# A nanobody against glutathione peroxidase

The nanobody covered a patch of its target, a eukaryotic protein annotated as glutathione peroxidase, made up of the N-terminal helix, a neighbouring strand and the loops at either end of that strand. All structures and binding outcomes here were computed, not measured.

Target sequence: MSAIAQLVEKTIAENVIAVFSKAYCPFCTRTKSLISTLPVKKEDVAILELDQMSNGSDIQDYLHKKTNQRSVPNVFVKQQHIGGNDDFHAAHSAGKIQKLLE

Starting nanobody: QVQLVESGGGLVQAGGSLRLSCAASGRTDSIEIMGWFRRAPGKEREFVATIILGYGVTFYTDSVKGRFTISRDHAKNTVSLQMNSLRPEDTAVYYCAATDQIGSVTDVEAYKYWGQGTRVTVSA

Folding the sequences together gives this model.
């Protein structure tokens, strides 16, 4: 397993919520705003800003292989791949995110 | 049980360079992330640069990209910040920070251990 793959898997494994994000992206901002309303400790949320990283595109390549999604935001809750901003909001509206966080 | 000590701050003219160092001691084997934050007079601490130690992955705030370089000397448990092309707006107290979990590297609250700070003053 490459070092990038190990970093991605460790980030997902060690956090209740992991988001692969870009700081300039409005959809990523919306996802972060929704996360801020959830009953989860800040230390249990990892947000990696791929546009601020030395290896951001390599992470997107790995995420594409893992999930079939290259786009950001790329959201994981309790190690489950939720998807992008629209997927995350839909899952939240359906009560799925709340149930995963119980 | 982790202590961070910064060094290398000082007074420099705009366009100049400084190299900051942060030495970690104590139980350093669990540290996953080390980085630099800064606090300008009258402002809150802001993210500057961070490195995820086991993977060598670096992060920079936009205003320092291309000018600052964070690096690790793994033989000495030292992280350095090379600051080139310094500007007056880079004037701040620079803090070394570290934590034992990969998380939100730009969030001050994600870091458990902090140094005392080293002052950098960039004159016009």
């Amino acid at each position: 397993m490459s070092a990038i793959a190990q970093l991605v898997e460790k980030t997902i494994a060690e956090n209740v919520i992991a988001v692969f994000s870009k700081a300039y992206c409005p959809f990523c901002t919306r996802t972060k705003s929704l996360i801020s309303t959830l009953p989860v400790k800040k230390e249990d949320v990892a947000i990696l800003e791929l546009d601020q990283m030395s290896n951001g595109s390599d992470i997107q390549d790995y995420l594409h292989k893992k999930t079939n999604q290259r786009s950001v935001p790329n959201v994981f809750v309790k190690q489950q791949h939720i998807g992008g901003n629209d997927d995350f909001h839909a899952a939240h509206s359906a009560g799925k995110i709340q149930k995963l966080l119980e | 049980q982790v202590q961070l000590v910064e060094s290398g701050g000082g007074l420099v003219q705009a366009g100049g360079s400084l190299r900051l160092s942060c030495a970690a001691s104590g139980r350093t084997d669990s540290i996953e992330i080390m980085g630099w934050f800064r606090r300008a007079p009258g402002k809150e601490r802001e993210f500057v640069a961070t490195i995820i130690l086991g993977y060598g992955v670096t992060f920079y705030t936009d205003s320092v990209k291309g000018r600052f370089t964070i690096s690790r000397d793994h033989a000495k448990n030292t992280v350095s910040l090379q600051m080139n092309s310094l500007r007056p707006e880079d004037t701040a107290v620079y803090y070394c920070a570290a934590t034992d979990q990969i998380g939100s590297v730009t969030d001050v609250e994600a870091y458990k251990y902090w140094g005392q700070g080293t002052r950098v003053t960039v004159s016009a």

Residues were numbered sequentially along each chain, without an antibody numbering scheme. In the starting model, the binder's CDR2 loop lay across the helix and the loop after the strand, while CDR3 reached the helix and the strand itself. Each round tested a replacement in the binder against the baseline, meaning the best design up to that point.

## CDR3 and CDR2 along the strand and helix

In round 1, our calculations indicated that arginine in place of Ser104 disfavored complex formation. This CDR3 serine had hydrogen-bonded to the backbone of target Val45 and Ile47. The variant could not be placed reliably on the target, so the arginine's contacts were unknown. Serine stayed in the baseline.

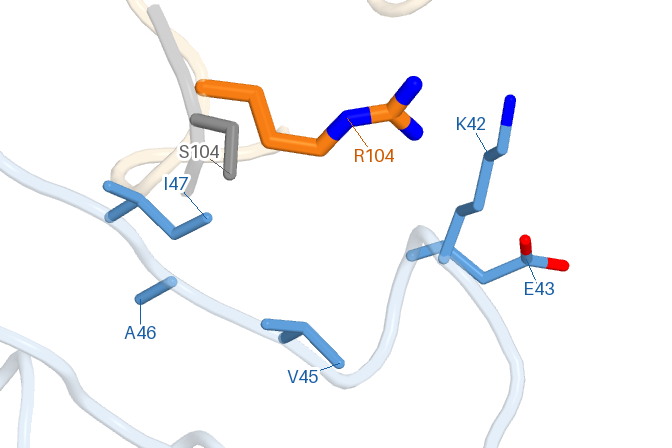
Arginine (orange) in place of Ser104 (gray), with target Lys42, Val45 and Ile47 among the residues in blue. Dashes in these pictures mark polar contacts in a single prediction; some don't hold up in repeat predictions, and the text doesn't count them.

Round 2 put threonine in place of Ile102, and the variant seemed, by prediction, to bind far less strongly than the baseline. The CDR3 isoleucine had rested against target Leu7 and Lys10, its backbone hydrogen-bonded to target Asn15. No dependable pose emerged, but a smaller, more polar side chain probably covered this greasy part of the helix poorly. Isoleucine was retained.

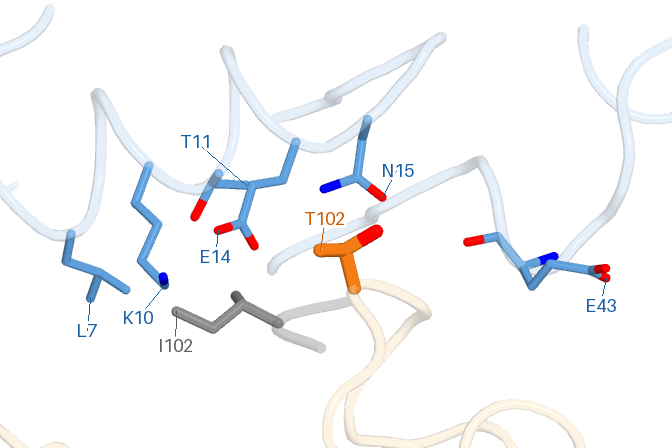
Threonine in place of Ile102, overlaid on the earlier design's pose, with target Leu7, Lys10, Thr11 and Asn15.

With valine in place of Tyr55 in round 3, predicted binding went down. The CDR2 tyrosine had stretched along the target helix over Ala3, Gln6, Leu7 and Lys10. Valine presumably lacked the reach to span those turns, although the variant's pose was too uncertain to confirm this. The replacement was dropped.

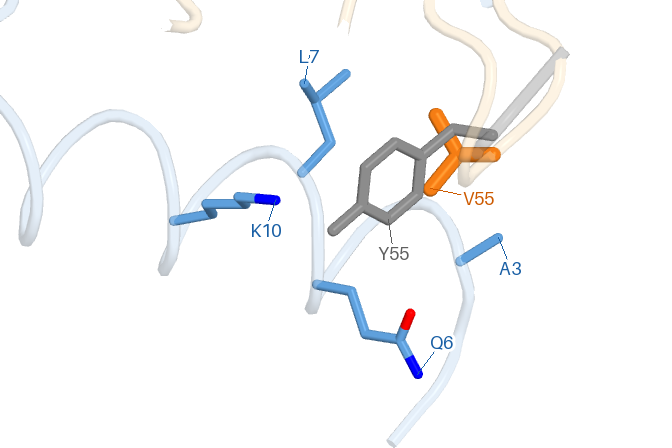
Valine in place of Tyr55, with target Ala3, Gln6, Leu7 and Lys10.

## CDR3 and the charged residues around the strand

Modelling tyrosine in place of Gln101 in round 4 suggested essentially unchanged binding. Glutamine had hydrogen-bonded to target Asn15 and the backbone of Glu14, whereas tyrosine leaned on target Glu43. Binder Tyr55 also lost touch with target Ala3, and binder Glu32 came near the like charge of target Glu14. The new packing may have roughly offset these costs, and the baseline stood.

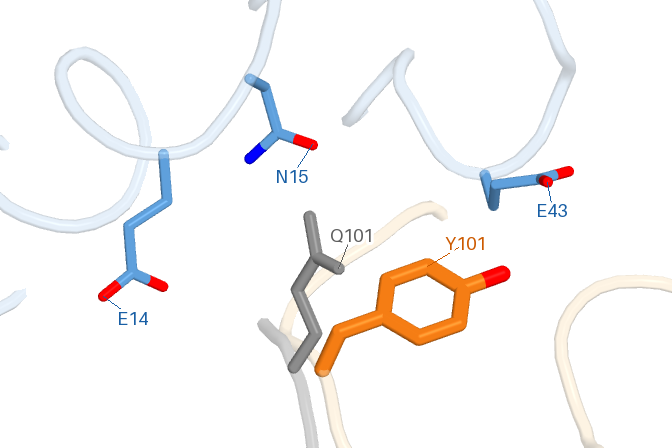
Tyrosine in place of Gln101, with target Glu14, Asn15 and Glu43.

For lysine in place of Gln101, in round 5, the prediction was that it bound the target better. Lysine kept the hydrogen bonds to target Glu14 and Asn15, packed against Glu14, and added a hydrogen bond to the Glu43 backbone and a salt bridge with Asp44. Binder Val57 also met target Met53. A long, positive side chain appeared to suit this acidic corner, and Lys101 entered the baseline.

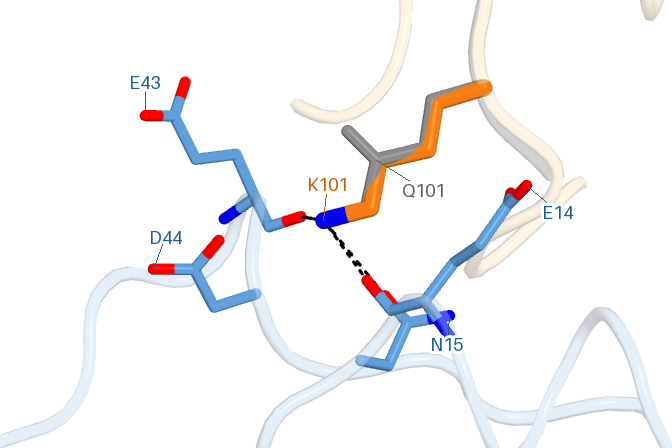
Lysine in place of Gln101, with target Glu14, Asn15, Glu43 and Asp44.

Round 6 concerned arginine in place of Ser104 again, and computed binding improved. The serine's hydrogen bonds to the strand gave way to one with the backbone of target Lys42, plus packing against Lys42 and Ile47. Binder Gly103 gained a backbone-to-backbone hydrogen bond with target Ile47. Only Lys101 distinguished this variant from that of round 1, so the lysine may have anchored CDR3 in a position that accommodated arginine. Arg104 was carried forward.

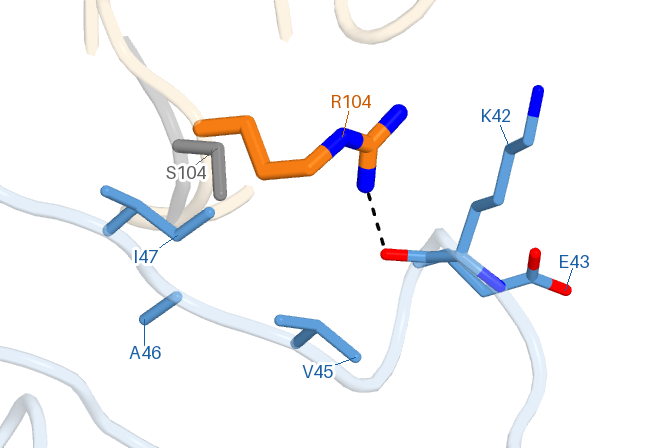
Arginine in place of Ser104, with target Lys42, Val45 and Ile47.

In round 7, the calculations indicated that aspartate in place of Thr106 strongly disfavored the complex. The CDR3 threonine had only grazed target Gln52, but aspartate set a negative charge beside target Glu49. Repulsion was the likely cause, a cost that even a lightly engaged position can impose. Threonine was kept.

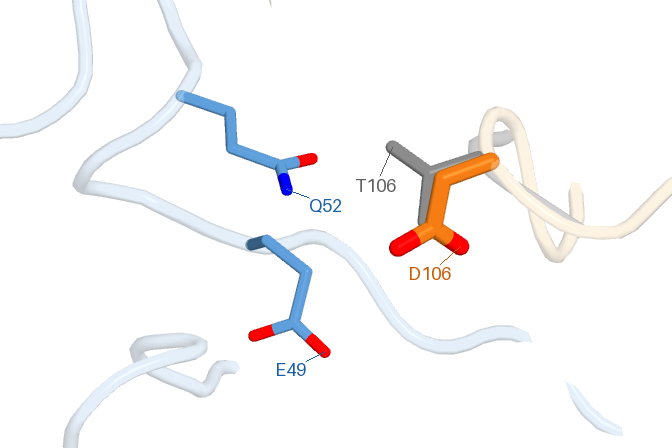
Aspartate in place of Thr106, with target Glu49 and Gln52.

The round 8 variant, with arginine in place of Gly103, appeared in the model to bind less strongly than the baseline. Arginine preserved the backbone bond to target Ile47 and added packing against Glu43 and Ala46, while binder Arg104 gained a hydrogen bond to the target's Val45 backbone. However, binder Val57 left target Met53, binder Lys101 stopped packing against target Glu14, and binder Ile102 lost its bond to target Asn15. Making room for the bulk may have displaced these residues. Glycine remained.

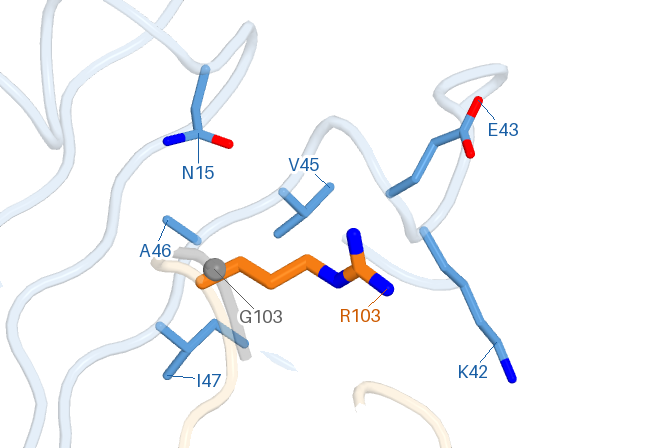
Arginine in place of Gly103, with target Asn15, Glu43, Ala46 and Ile47.

## CDR2 between the helix and the Met53 loop

With leucine in place of Phe59 in round 9, predicted binding stayed about where it was. Both side chains lay against target Gln52 and Met53, so an aliphatic group seemed able to stand in for the ring in this setting. The baseline kept phenylalanine.

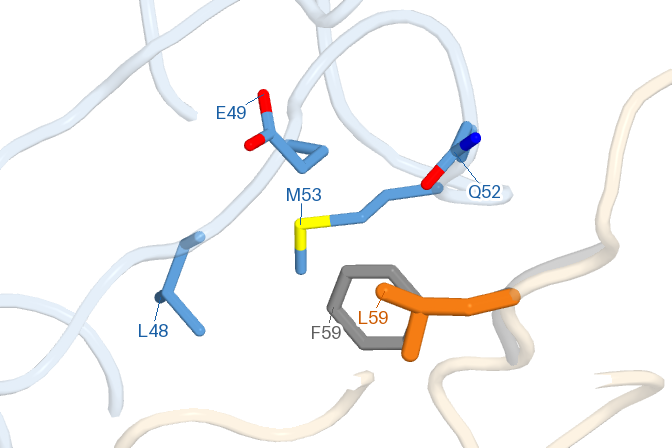
Leucine in place of Phe59, with target Leu48, Gln52 and Met53.

Evaluating aspartate in place of Phe59 in round 10 suggested much poorer predicted binding. Aspartate still touched target Gln52 and Met53, so the contacts alone did not explain the drop. A plausible reason was the cost of stripping water from a carboxylate next to methionine, with no positive partner to compensate. It was not adopted.

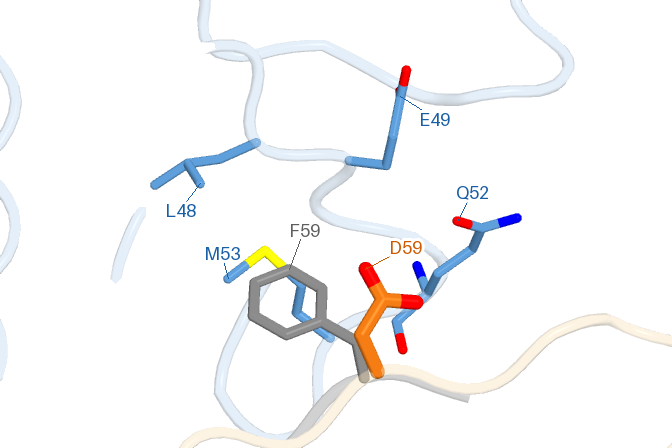
Aspartate in place of Phe59, with target Glu49, Gln52 and Met53.

For phenylalanine in place of Val57, in round 11, the computed result was better binding. Valine had reached target Leu7 and Met53; the ring kept both and extended to Ala3, Ile4 and Asn55. It appeared to fill the largely hydrophobic space between helix and loop more completely. Phe57 joined the baseline.

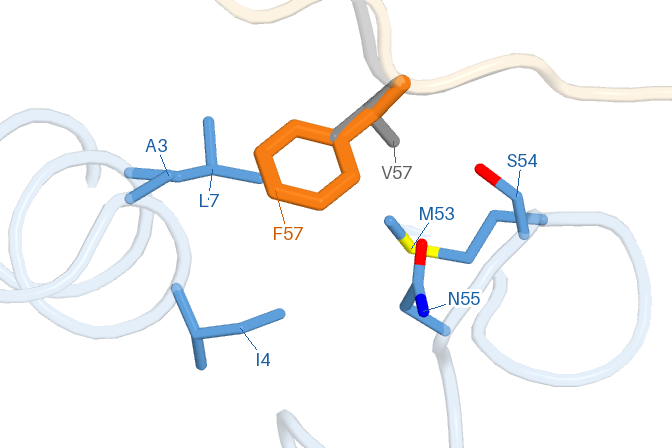
Phenylalanine in place of Val57, with target Ala3, Ile4, Leu7, Met53 and Asn55.

Round 12 returned to leucine in place of Phe59, and modelled binding worsened sharply. Phe59 had been resting on target Met53. Leucine touched both Met53 and Gln52, but binder Phe57 lost its own contact with Met53. Since the same replacement had been tolerated alongside Val57, the larger Phe57 may have depended on the neighbouring ring to hold it in place. Both phenylalanines stayed.

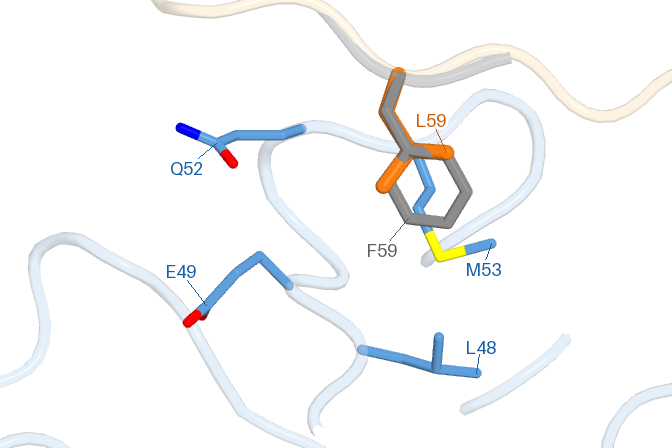
Leucine in place of Phe59, with target Leu48, Glu49, Gln52 and Met53.

## The flanks of CDR3

In round 13, our calculations indicated that leucine in place of Thr99 favored complex formation. Neither residue made lasting contact with the target. Elsewhere, binder Ile102 gained packing against target Thr11 and binder Val105 formed a backbone-to-backbone hydrogen bond with target Ile47, while binder Lys101 ceased packing against target Glu14. The benefit was presumably indirect, perhaps through the shape of CDR3. Leu99 was carried forward.

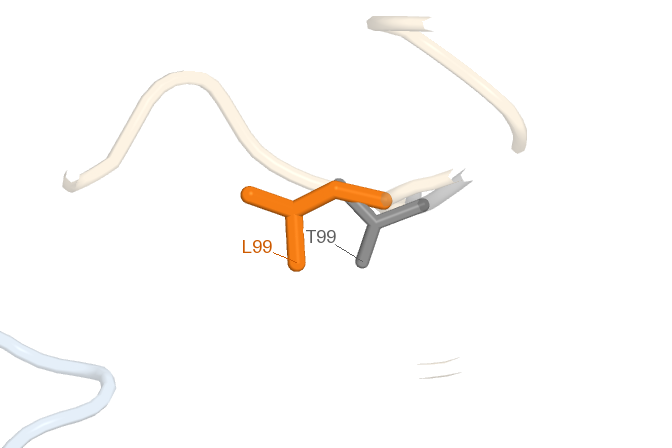
Leucine in place of Thr99, with no target residue near enough to be drawn.

Round 14 retested aspartate in place of Thr106, and the variant was predicted to bind far less strongly than the baseline. Threonine had brushed target Glu49 and Gln52. Aspartate packed against Gln52 and hydrogen-bonded to it, but again sat near the negative Glu49. Binder Ile102 also lost its contacts with target Leu7, Thr11 and Asn15. As in round 7, repulsion offered the simplest explanation, and the new hydrogen bond apparently could not offset it. The baseline was unchanged.

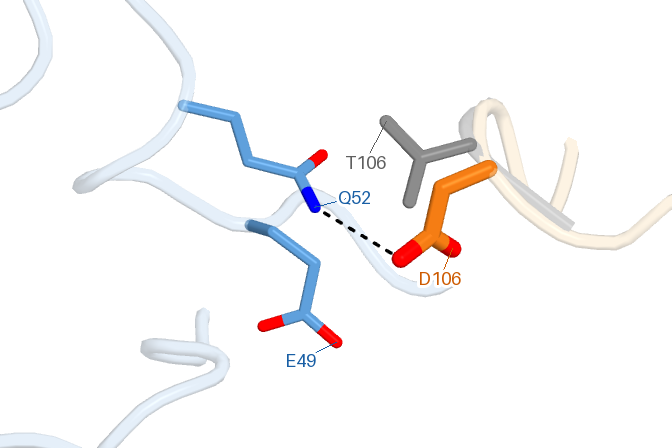
Aspartate in place of Thr106, beside target Glu49 and Gln52.

## CDR2 on the helix face

With leucine in place of Ile52 in round 15, computed binding held roughly level. Either isomer sat against target Leu7, suggesting some tolerance in the shape of this hydrophobic contact, although binder Ile102 lost touch with target Thr11. Isoleucine was retained.

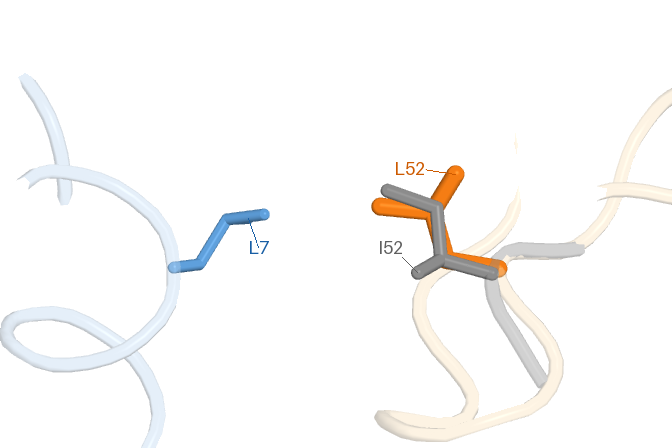
Leucine in place of Ile52, with target Leu7.

Modelling valine in place of Tyr55 again, in round 16, suggested poorer binding. Tyrosine had covered target Gln6, Leu7 and Lys10, whereas valine reached only Ala3. This supported the inference from round 3 that a short side chain left too much of the helix uncovered. Tyrosine stayed.

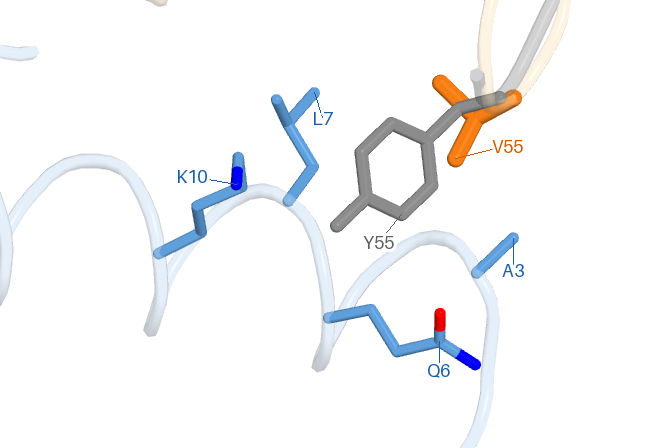
Valine in place of Tyr55, beside target Ala3, Gln6, Leu7 and Lys10.

## The interface as a whole

The best design was the baseline reached in round 13, which differed from the start by Phe57, Leu99, Lys101 and Arg104. It was predicted to bind far better than the starting nanobody, and its interface was modelled with confidence.

Final nanobody: QVQLVESGGGLVQAGGSLRLSCAASGRTDSIEIMGWFRRAPGKEREFVATIILGYGFTFYTDSVKGRFTISRDHAKNTVSLQMNSLRPEDTAVYYCAALDKIGRVTDVEAYKYWGQGTRVTVSA

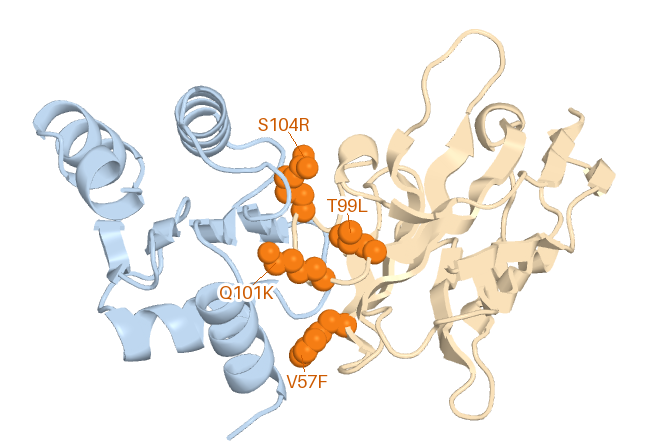
The whole final complex, with the target pale blue, the binder pale orange and the side chains that differ from the start as orange spheres.

The predictions favored broad hydrophobic cover over target Leu7 and Met53. On the binder, that meant aromatic rings at 55 and 57, phenylalanine at 59 once Phe57 was present, isoleucine at 102, and isoleucine or leucine at 52. In CDR3 they also favored lysine at 101, facing target Asp44, arginine at 104 when accompanied by that lysine, and leucine at 99 away from the contact surface. Backbone hydrogen bonds from binder Gly103 and Val105 to target Ile47, and from binder Tyr60 to target Gln52, supported the modelled interface, as did a salt bridge from binder Glu32 to target Lys10.

The predictions disfavored aspartate at binder position 106, near target Glu49, and at 59, against target Met53. They also went against shrinking Tyr55 to valine, exchanging Ile102 for polar threonine, and crowding position 103 with arginine. Because the outcomes at 59 and 104 depended on nearby binder residues, they argued for retesting a replacement whenever its neighbours had changed.